# Fitting a minibinder to a nucleotidyl transferase domain

The binder covers a surface where a target helix displays leucines and valines among charged side chains, next to a strand and a stretch of loops and helical turns. The target is a polymerase nucleotidyl transferase domain-containing protein from Hyphomicrobiales, and the binder is a helical minibinder of 89 residues. All structures and outcomes here are computed rather than measured, so they may be mistaken.

Target sequence: MRRDELIEGILAEADAIRALGATALYIFGSRARDEARDDSDLDAYVDVAPERFGLVELVRLEDLLKSALQIEVQLSTRDALHPRLRARIEREAVRVL

Starting binder: MTDEEVERVLRRLLKAIPFVRNQELYLLRMKRSLEVLRADGGGDPENYAYYKRRFAKILERFEERQFELGRPFSPREREIIAEVRRLLQ

The predicted pose of the binder on its target:
Amino acid sequence: MRRDELIEGILAEADAIRALGATALYIFGSRARDEARDDSDLDAYVDVAPERFGLVELVRLEDLLKSALQIEVQLSTRDALHPRLRARIEREAVRVL
Amino acid sequence: MTDEEVERVLRRLLKAIPFVRNQELYLLRMKRSLEVLRADGGGDPENYAYYKRRFAKILERFEERQFELGRPFSPREREIIAEVRRLLQ
Repeated sequence: MRRDELIEGILAEADAIRALGATALYIFGSRARDEARDDSDLDAYVDVAPERFGLVELVRLEDLLKSALQIEVQLSTRDALHPRLRARIEREAVRVL
Repeated sequence: MTDEEVERVLRRLLKAIPFVRNQELYLLRMKRSLEVLRADGGGDPENYAYYKRRFAKILERFEERQFELGRPFSPREREIIAEVRRLLQ
């Protein structure tokens, strides 16, 4: 799946994503660079409303995206990005919603 | 919450302990997970009690880790811990 198709698929779920408590969603890694193989995972992170978003919502959001896109999704919150990689990830990330 | 969802939540909470930088956020996430677990009616009472024990062990490990690192809890964080403990009762 090419990056543009990924972005359209995510945007089609925008209401459901927001309903789970995500305020923004970013993609990064090989799929955001349009360099992914077909079997590559989607790397994504979200900004959230912290009083309304916990790990249950994260797991459910991960499952929502997997079902909608038919690819494996590695989803984190911004604060859970690996400290050594965060600055690079934030710099390369593409905001989808 | 399905059993699979609870297990994934528990795994994420446990694996995060060595890397927690925001104590308040970690505690809020634990609290929210327990609130959702309770709101589902607790499901099977034996499973509910089992999962509450799992969350309690993770809270204990988190508290021990932060103590080892010399990172005291703020008044707000202690309030959240009290809320979590009430949910675990």

Each variant is made from the best design so far and compared with it. Edits always refer to the binder.

## The binder's first helix and the loop after it

Problem: What does F19I, in the loop after helix 1, do to the starting design?

Solution: It ranks about the same and is not kept. Neither Phe19 nor Ile19 makes a lasting contact with the target in this design, which probably explains the indifference.

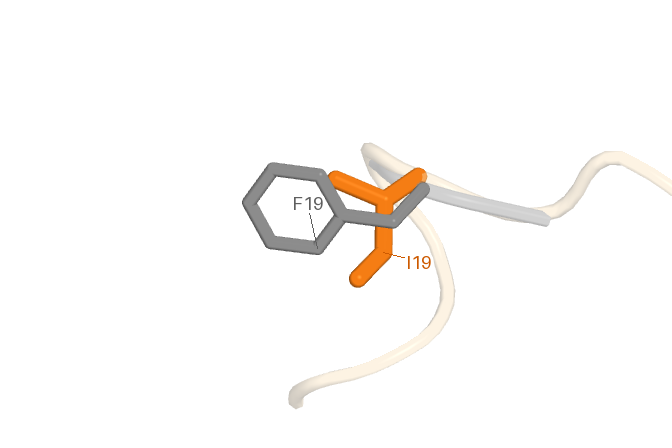
F19I, with the old binder laid onto the new pose and no target residue near enough to draw; close-ups show old side chains in gray, new ones in orange and target residues in blue. These views use one predicted model apiece and draw its polar contacts as dashes; the description keeps to bonds found in a majority of the models.

Problem: How does R8L+L13G, in helix 1, compare?

Solution: Predicted affinity is essentially unchanged, and the starting design stays. Binder Arg8 lies against target Val59 and forms salt bridges with target Glu62 and Asp63, while binder Leu13 rests on target Leu55. In the variant, Leu8 has no consistent partner and Gly13 only grazes target Asp43. The binder adopts a different pose, so the tie says little about what the original side chains contribute.

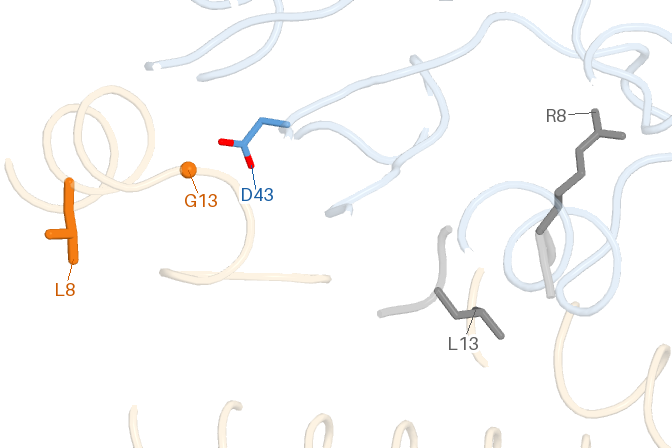
R8L+L13G near target Asp43, with the old binder laid onto the new pose.

Problem: What follows from E5S, early in helix 1?

Solution: The variant ranks worse and is set aside. Binder Glu5 lies along target Arg60 and pairs with its charge. Serine is short and neutral, so it probably cannot replace that salt bridge, though the variant's placement is too uncertain to inspect.

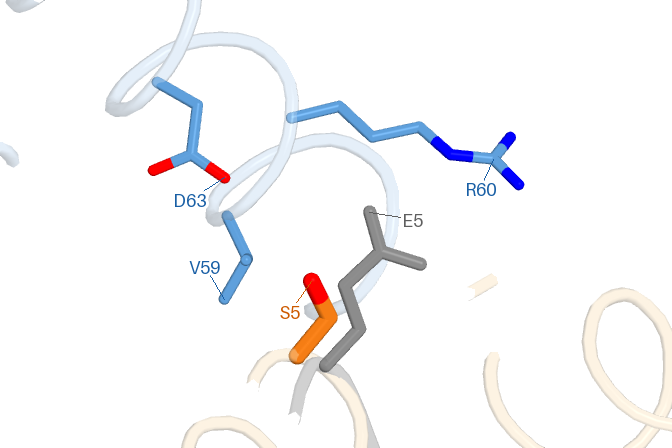
E5S with target Val59, Arg60 and Asp63.

Problem: Where does the loop edit R21Q rank?

Solution: It ranks far better and becomes the best design so far. Binder Arg21 only brushes target Pro83, and Gln21 brushes both Pro83 and Arg86. Elsewhere, binder Arg8 gains a hydrogen bond to the backbone of target Val59, and binder Arg12 leaves target Leu55. The light contacts at position 21 hardly explain so large a gain, but removing a positive charge near target Arg86 may relieve repulsion.

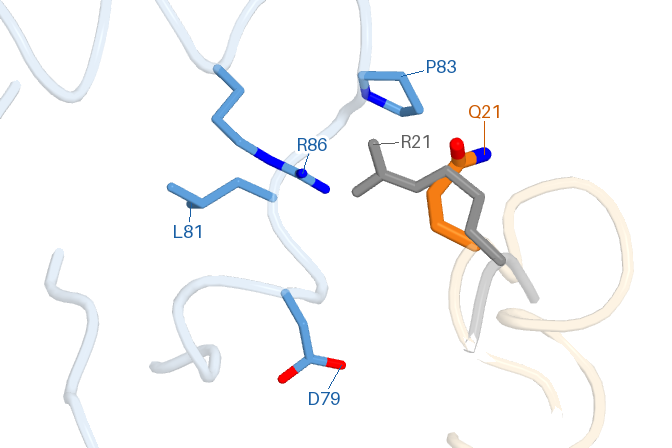
R21Q with target Asp79, Leu81, Pro83 and Arg86.

## Around target Leu55 and Glu62

Problem: With Gln21 in place, what does L13G do alone?

Solution: Predicted affinity falls sharply, so Leu13 stays. This binder leucine covers target Leu55, and with glycine no reliable binding pose emerges. Glycine offers no side chain to bury and tends to loosen helices, and either could contribute.

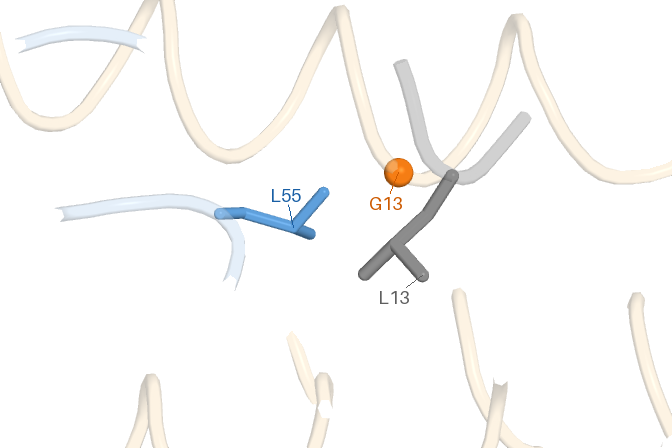
L13G beside target Leu55.

Problem: What is the effect of R12V+R29V, in helices 1 and 2?

Solution: The pair ranks far worse and is dropped. Binder Arg12 contacts target Leu58, forms a salt bridge with Glu62 and hydrogen-bonds to the Leu75 backbone. Binder Arg29 lies against target Leu55 and Thr77, hydrogen-bonds to Thr77 and pairs with Asp79. Valine side chains can make none of these polar links, and the variant has no dependable pose. The loss cannot be assigned to either edit alone.

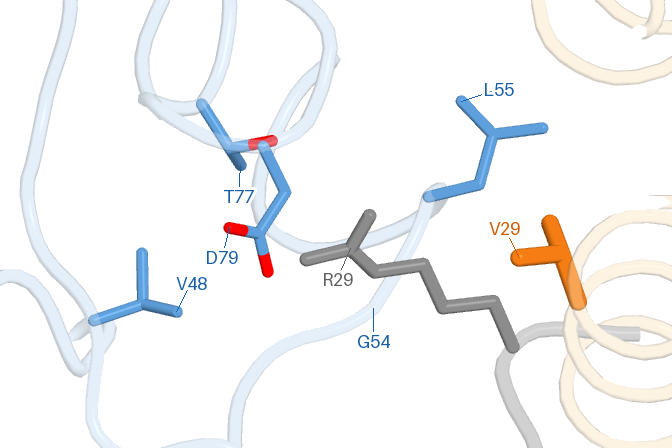
R29V with target Val48, Gly54, Leu55, Thr77 and Asp79.

Problem: How does the single edit R12N fare?

Solution: It ranks far worse and is not kept. The binder can no longer be placed with confidence. Asparagine can form hydrogen bonds, but it may be too small to cover target Leu58 and reach target Glu62 as binder Arg12 does.

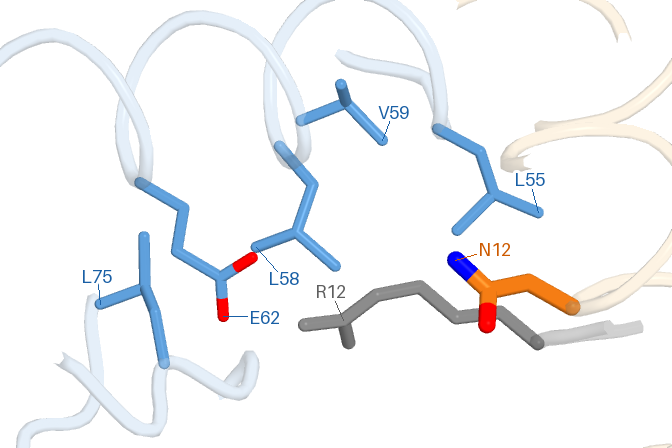
R12N with target Leu55, Leu58, Val59, Glu62 and Leu75.

## Facing target Arg86 and Glu62

Problem: What does Q21E do in the binder's loop?

Solution: Predicted affinity rises, and the edit is carried forward. Where Gln21 only skims the surface, Glu21 settles against target Pro83 and forms a salt bridge with target Arg86. The progression from positive to neutral to negative suggests that this position responds to the charge of Arg86.

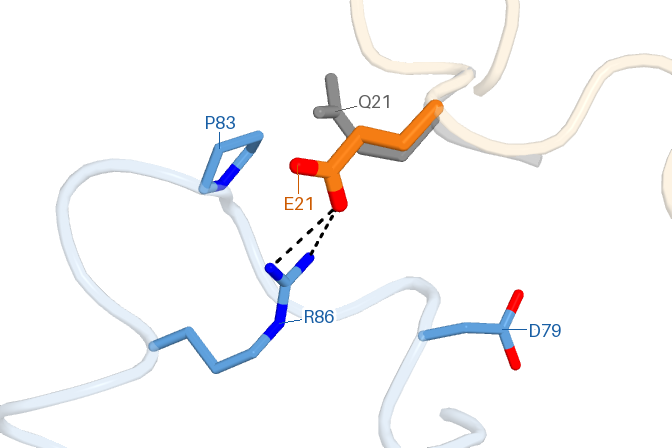
Q21E with target Asp79, Pro83 and Arg86.

Problem: How does the design respond to R12H in helix 1?

Solution: It ranks better, and His12 joins the best design so far. Histidine keeps the contact with target Leu58 and replaces the salt bridge to target Glu62 with a hydrogen bond, while the link to the target's Leu75 backbone goes. Its ring may combine packing and hydrogen bonding in a way asparagine cannot. The contacts do not explain why it outranks arginine.

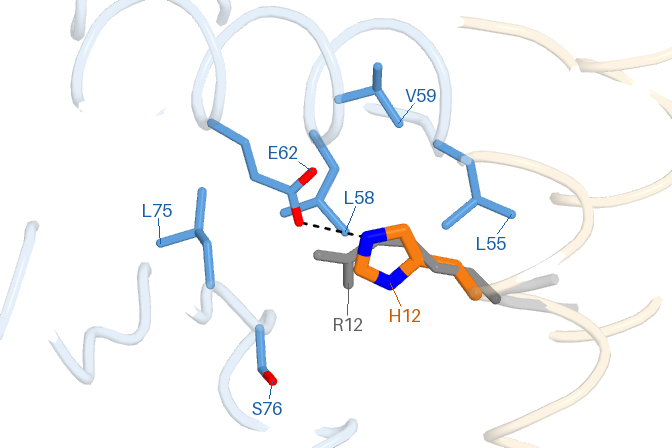
R12H with nearby target residues, including Leu58, Glu62 and Leu75.

## The target's nonpolar helix face and its His82–Pro83 patch

Problem: What happens with M1D+F19M, at the binder's N-terminus and in its loop?

Solution: Predicted affinity falls steeply, and neither edit is kept. Binder Met1 rests on target Val56, and in the best design so far binder Phe19 now lies against target His82 and Pro83. The variant has no well-defined pose. A charge beside nonpolar Val56 could be costly, as could a more flexible side chain at position 19, but the effects are not separated.

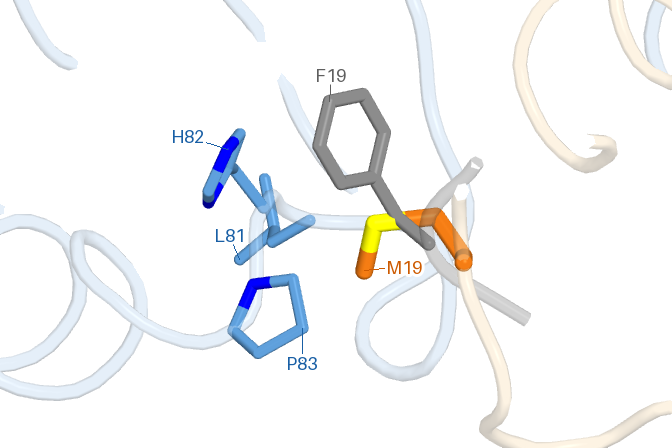
F19M with target Leu81, His82 and Pro83, the variant laid onto the earlier design's pose.

Problem: Where does E5L+F19Y stand?

Solution: It ranks worse and is left behind. Binder Leu5 touches target Val56 and Val59 but gives up the salt bridge to Arg60, while binder Tyr19 keeps phenylalanine's partners. Binder His12, Leu25 and Arg32 gain contacts with target Leu55, Asp79 and Phe53, respectively, and binder Arg8 loses its hydrogen bond to the target's Val59 backbone. The lost polar links may outweigh the added packing, although tyrosine could share the responsibility.

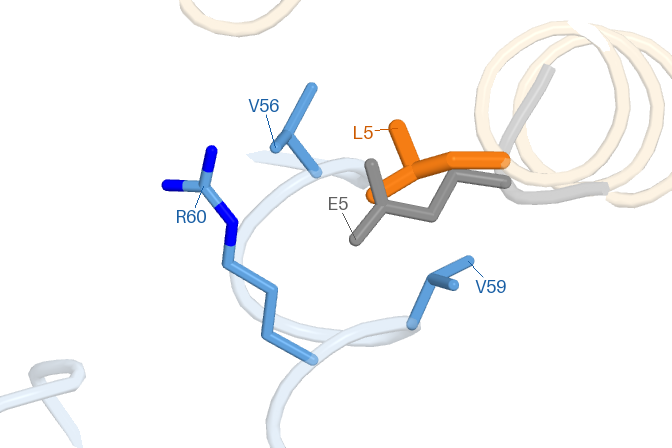
E5L with target Val56, Val59 and Arg60.

Problem: What comes of L13I in helix 1?

Solution: The variant ranks far worse, and leucine is retained. Binder Ile13 still meets target Leu55, and binder Leu25 and Arg29 even gain contacts with target Asp79 and Thr77, so the contacts do not account for the drop. Isoleucine branches next to the backbone, which may suit this helical site poorly.

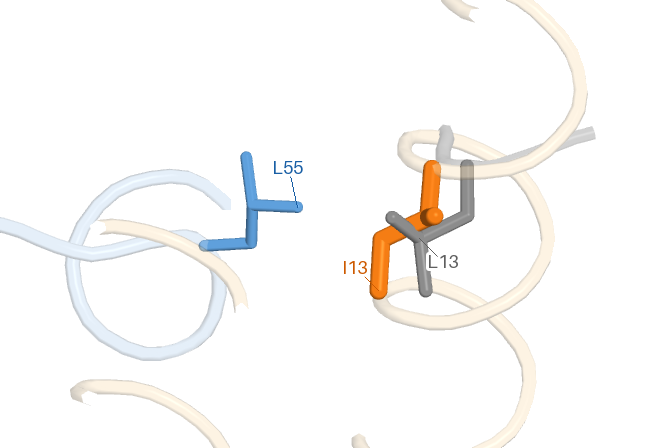
L13I beside target Leu55.

Problem: How does F19I+N47R, in the loop and helix 3, compare?

Solution: Predicted affinity rises, and both edits are carried forward. Binder Ile19 sits on target His82 and Pro83 as phenylalanine does, and binder Arg29 regains its hydrogen bond to target Thr77. Neither Asn47 nor Arg47 holds a contact with the target. Isoleucine may fit the patch better, or arginine may act through the binder's fold or overall charge. F19I alone is neutral in the starting design, but that setting differs, so neither edit can take the credit.

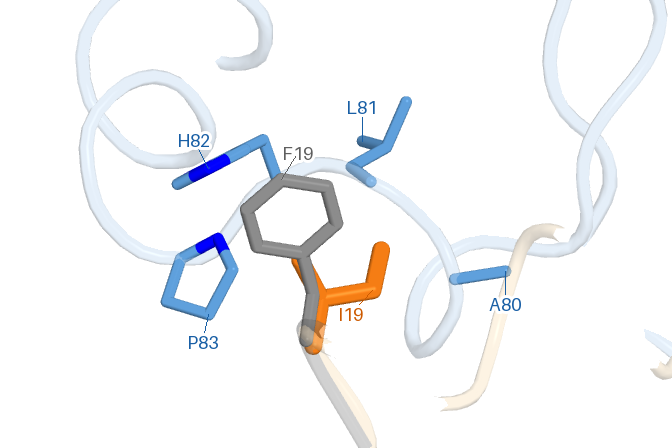
F19I with target Ala80, Leu81, His82 and Pro83.

## The binder's second helix

Problem: What is the result of L25T+R32E?

Solution: This variant ranks worse and is not adopted. Binder Leu25 leans on target Asp79, which the smaller Thr25 scarcely reaches. Binder Arg32 forms a salt bridge with target Glu57, whereas Glu32 merely grazes target Phe53 and Gly54. Binder Glu21 also slips off target Pro83. Reversing the charge near Glu57 is a plausible cause, but the reduced packing may matter too.

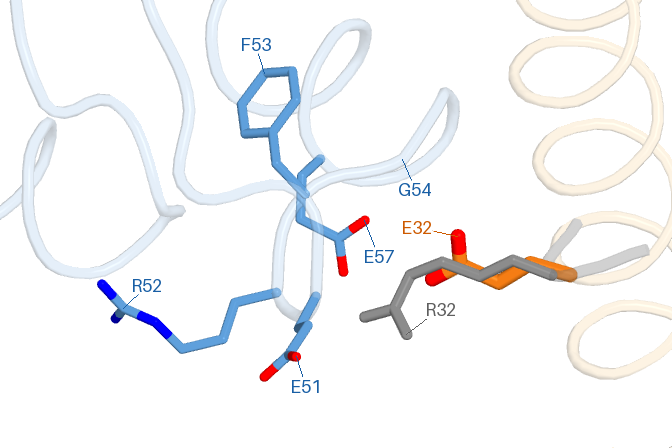
R32E with target Glu51, Arg52, Phe53, Gly54 and Glu57.

## Binder helix 1 against the target helix

Problem: What does R8M do to predicted affinity?

Solution: It falls a long way, so Arg8 remains. This binder arginine lies on target Val59, hydrogen-bonds to its backbone and pairs with target Glu62 and Asp63. With methionine, no trustworthy pose is found. Methionine is long but uncharged, which suggests that this pose depends on arginine's polar tip. The earlier tie involving R8L comes with another edit and a different pose.

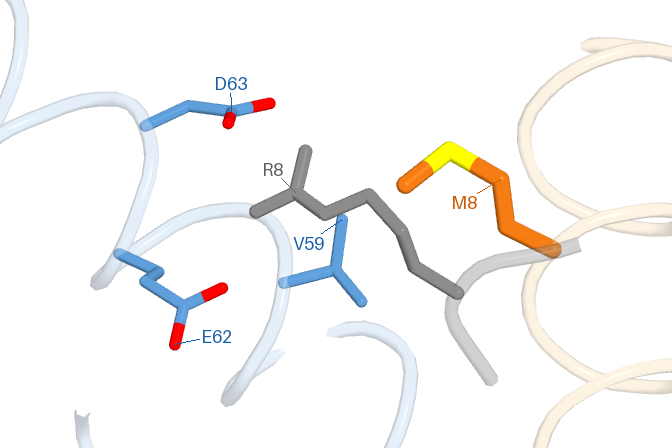
R8M with target Val59, Glu62 and Asp63.

Problem: How does E5P rank?

Solution: It ranks far worse and is discarded. Binder Glu5 contacts target Val59 and Arg60, but Pro5 hardly reaches Val59 and makes no salt bridge. Binder Met1 leaves target Val56 and binder Arg29 leaves target Leu55, while binder Arg32, Ser33 and Leu37 pick up contacts along target Gly54 to Val56. Proline probably distorts helix 1 as well as removing the charge.

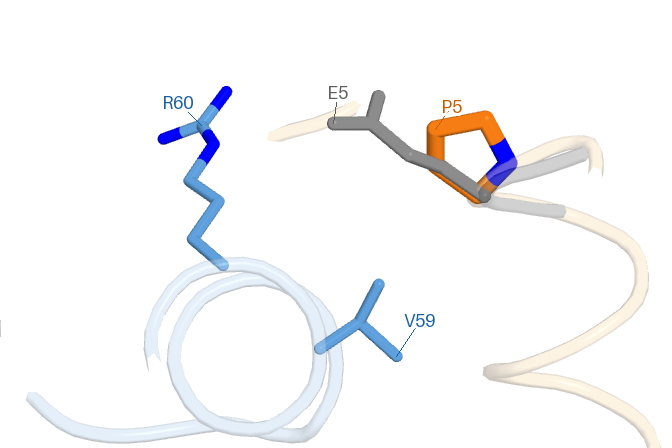
E5P with target Val59 and Arg60.

Problem: What does L13M bring?

Solution: Predicted affinity holds about level, and Leu13 stays. Binder Met13 also covers target Leu55, although binder Arg29 loses its hydrogen bond to target Thr77. Taken with glycine and isoleucine, this suggests a preference for a sizeable nonpolar side chain with no branch next to the backbone.

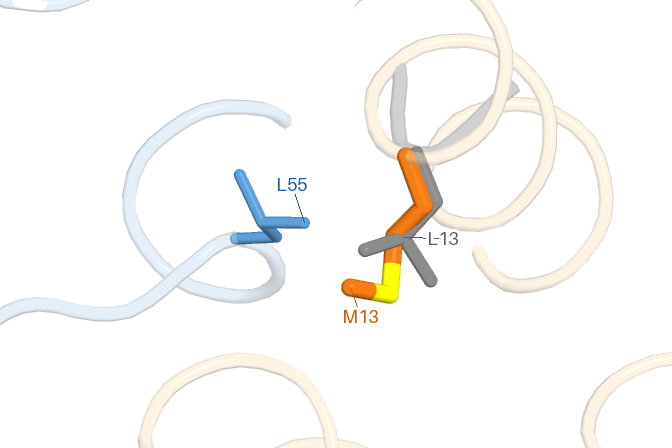
L13M beside target Leu55.

Problem: How does the design fare with E5D?

Solution: It ranks worse, and Glu5 is retained. Binder Asp5 still touches target Val59 and sits near the like charge of target Asp63, but loses the salt bridge to Arg60. Binder Ile19 gains a contact with target Ala80, while binder Glu21 leaves target Pro83 and binder Arg29 loses its hydrogen bond to target Thr77. Negative charge alone seems insufficient without glutamate's reach.

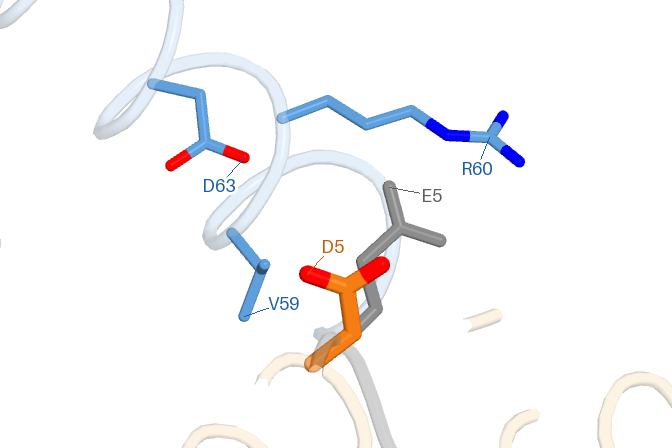
E5D with target Val59, Arg60 and Asp63.

## The whole interface

The best design overall carries R12H+F19I+R21E+N47R. It ranks far better than the start, and its interface is predicted with confidence.

Final binder: MTDEEVERVLRHLLKAIPIVENQELYLLRMKRSLEVLRADGGGDPERYAYYKRRFAKILERFEERQFELGRPFSPREREIIAEVRRLLQ

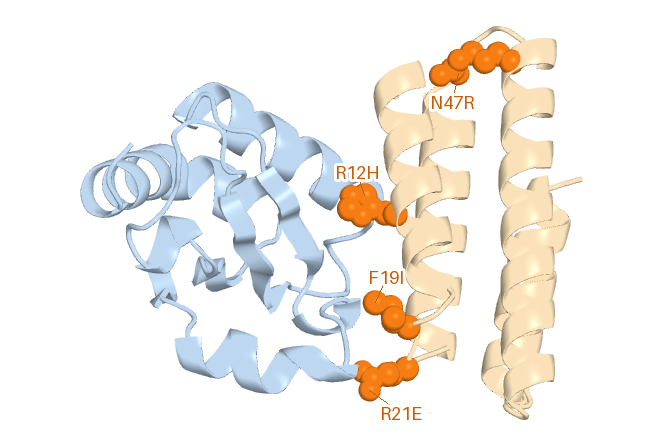
The final complex, with the target in pale blue, the binder in pale orange and the side chains that differ from the start as orange spheres.

Along the target helix, the predictions favor nonpolar packing bordered by well-matched polar side chains. Binder Met1, Val9, Leu13 and Val36 cover target Leu55 and Val56, with leucine or methionine preferred at position 13. Binder position 5 does best with a glutamate that reaches target Arg60, position 8 with an arginine facing target Glu62 and Asp63, and position 12 with a histidine meeting target Leu58 and Glu62.

In the binder's loop, they favor glutamate at position 21, opposite target Arg86, and accept isoleucine or phenylalanine at position 19, over target His82 and Pro83. On helix 2, they support keeping binder Leu25 and Arg29 by target Asp79, and binder Arg32 by target Glu57, although that evidence comes only from paired edits.

The predictions disfavor a positive charge at binder position 21, short side chains or proline at 5, methionine in place of the charge at 8, asparagine at 12, and glycine or isoleucine at 13. Even edits that preserve charge or hydrophobicity can lower predicted affinity here when they alter a side chain's reach or shape.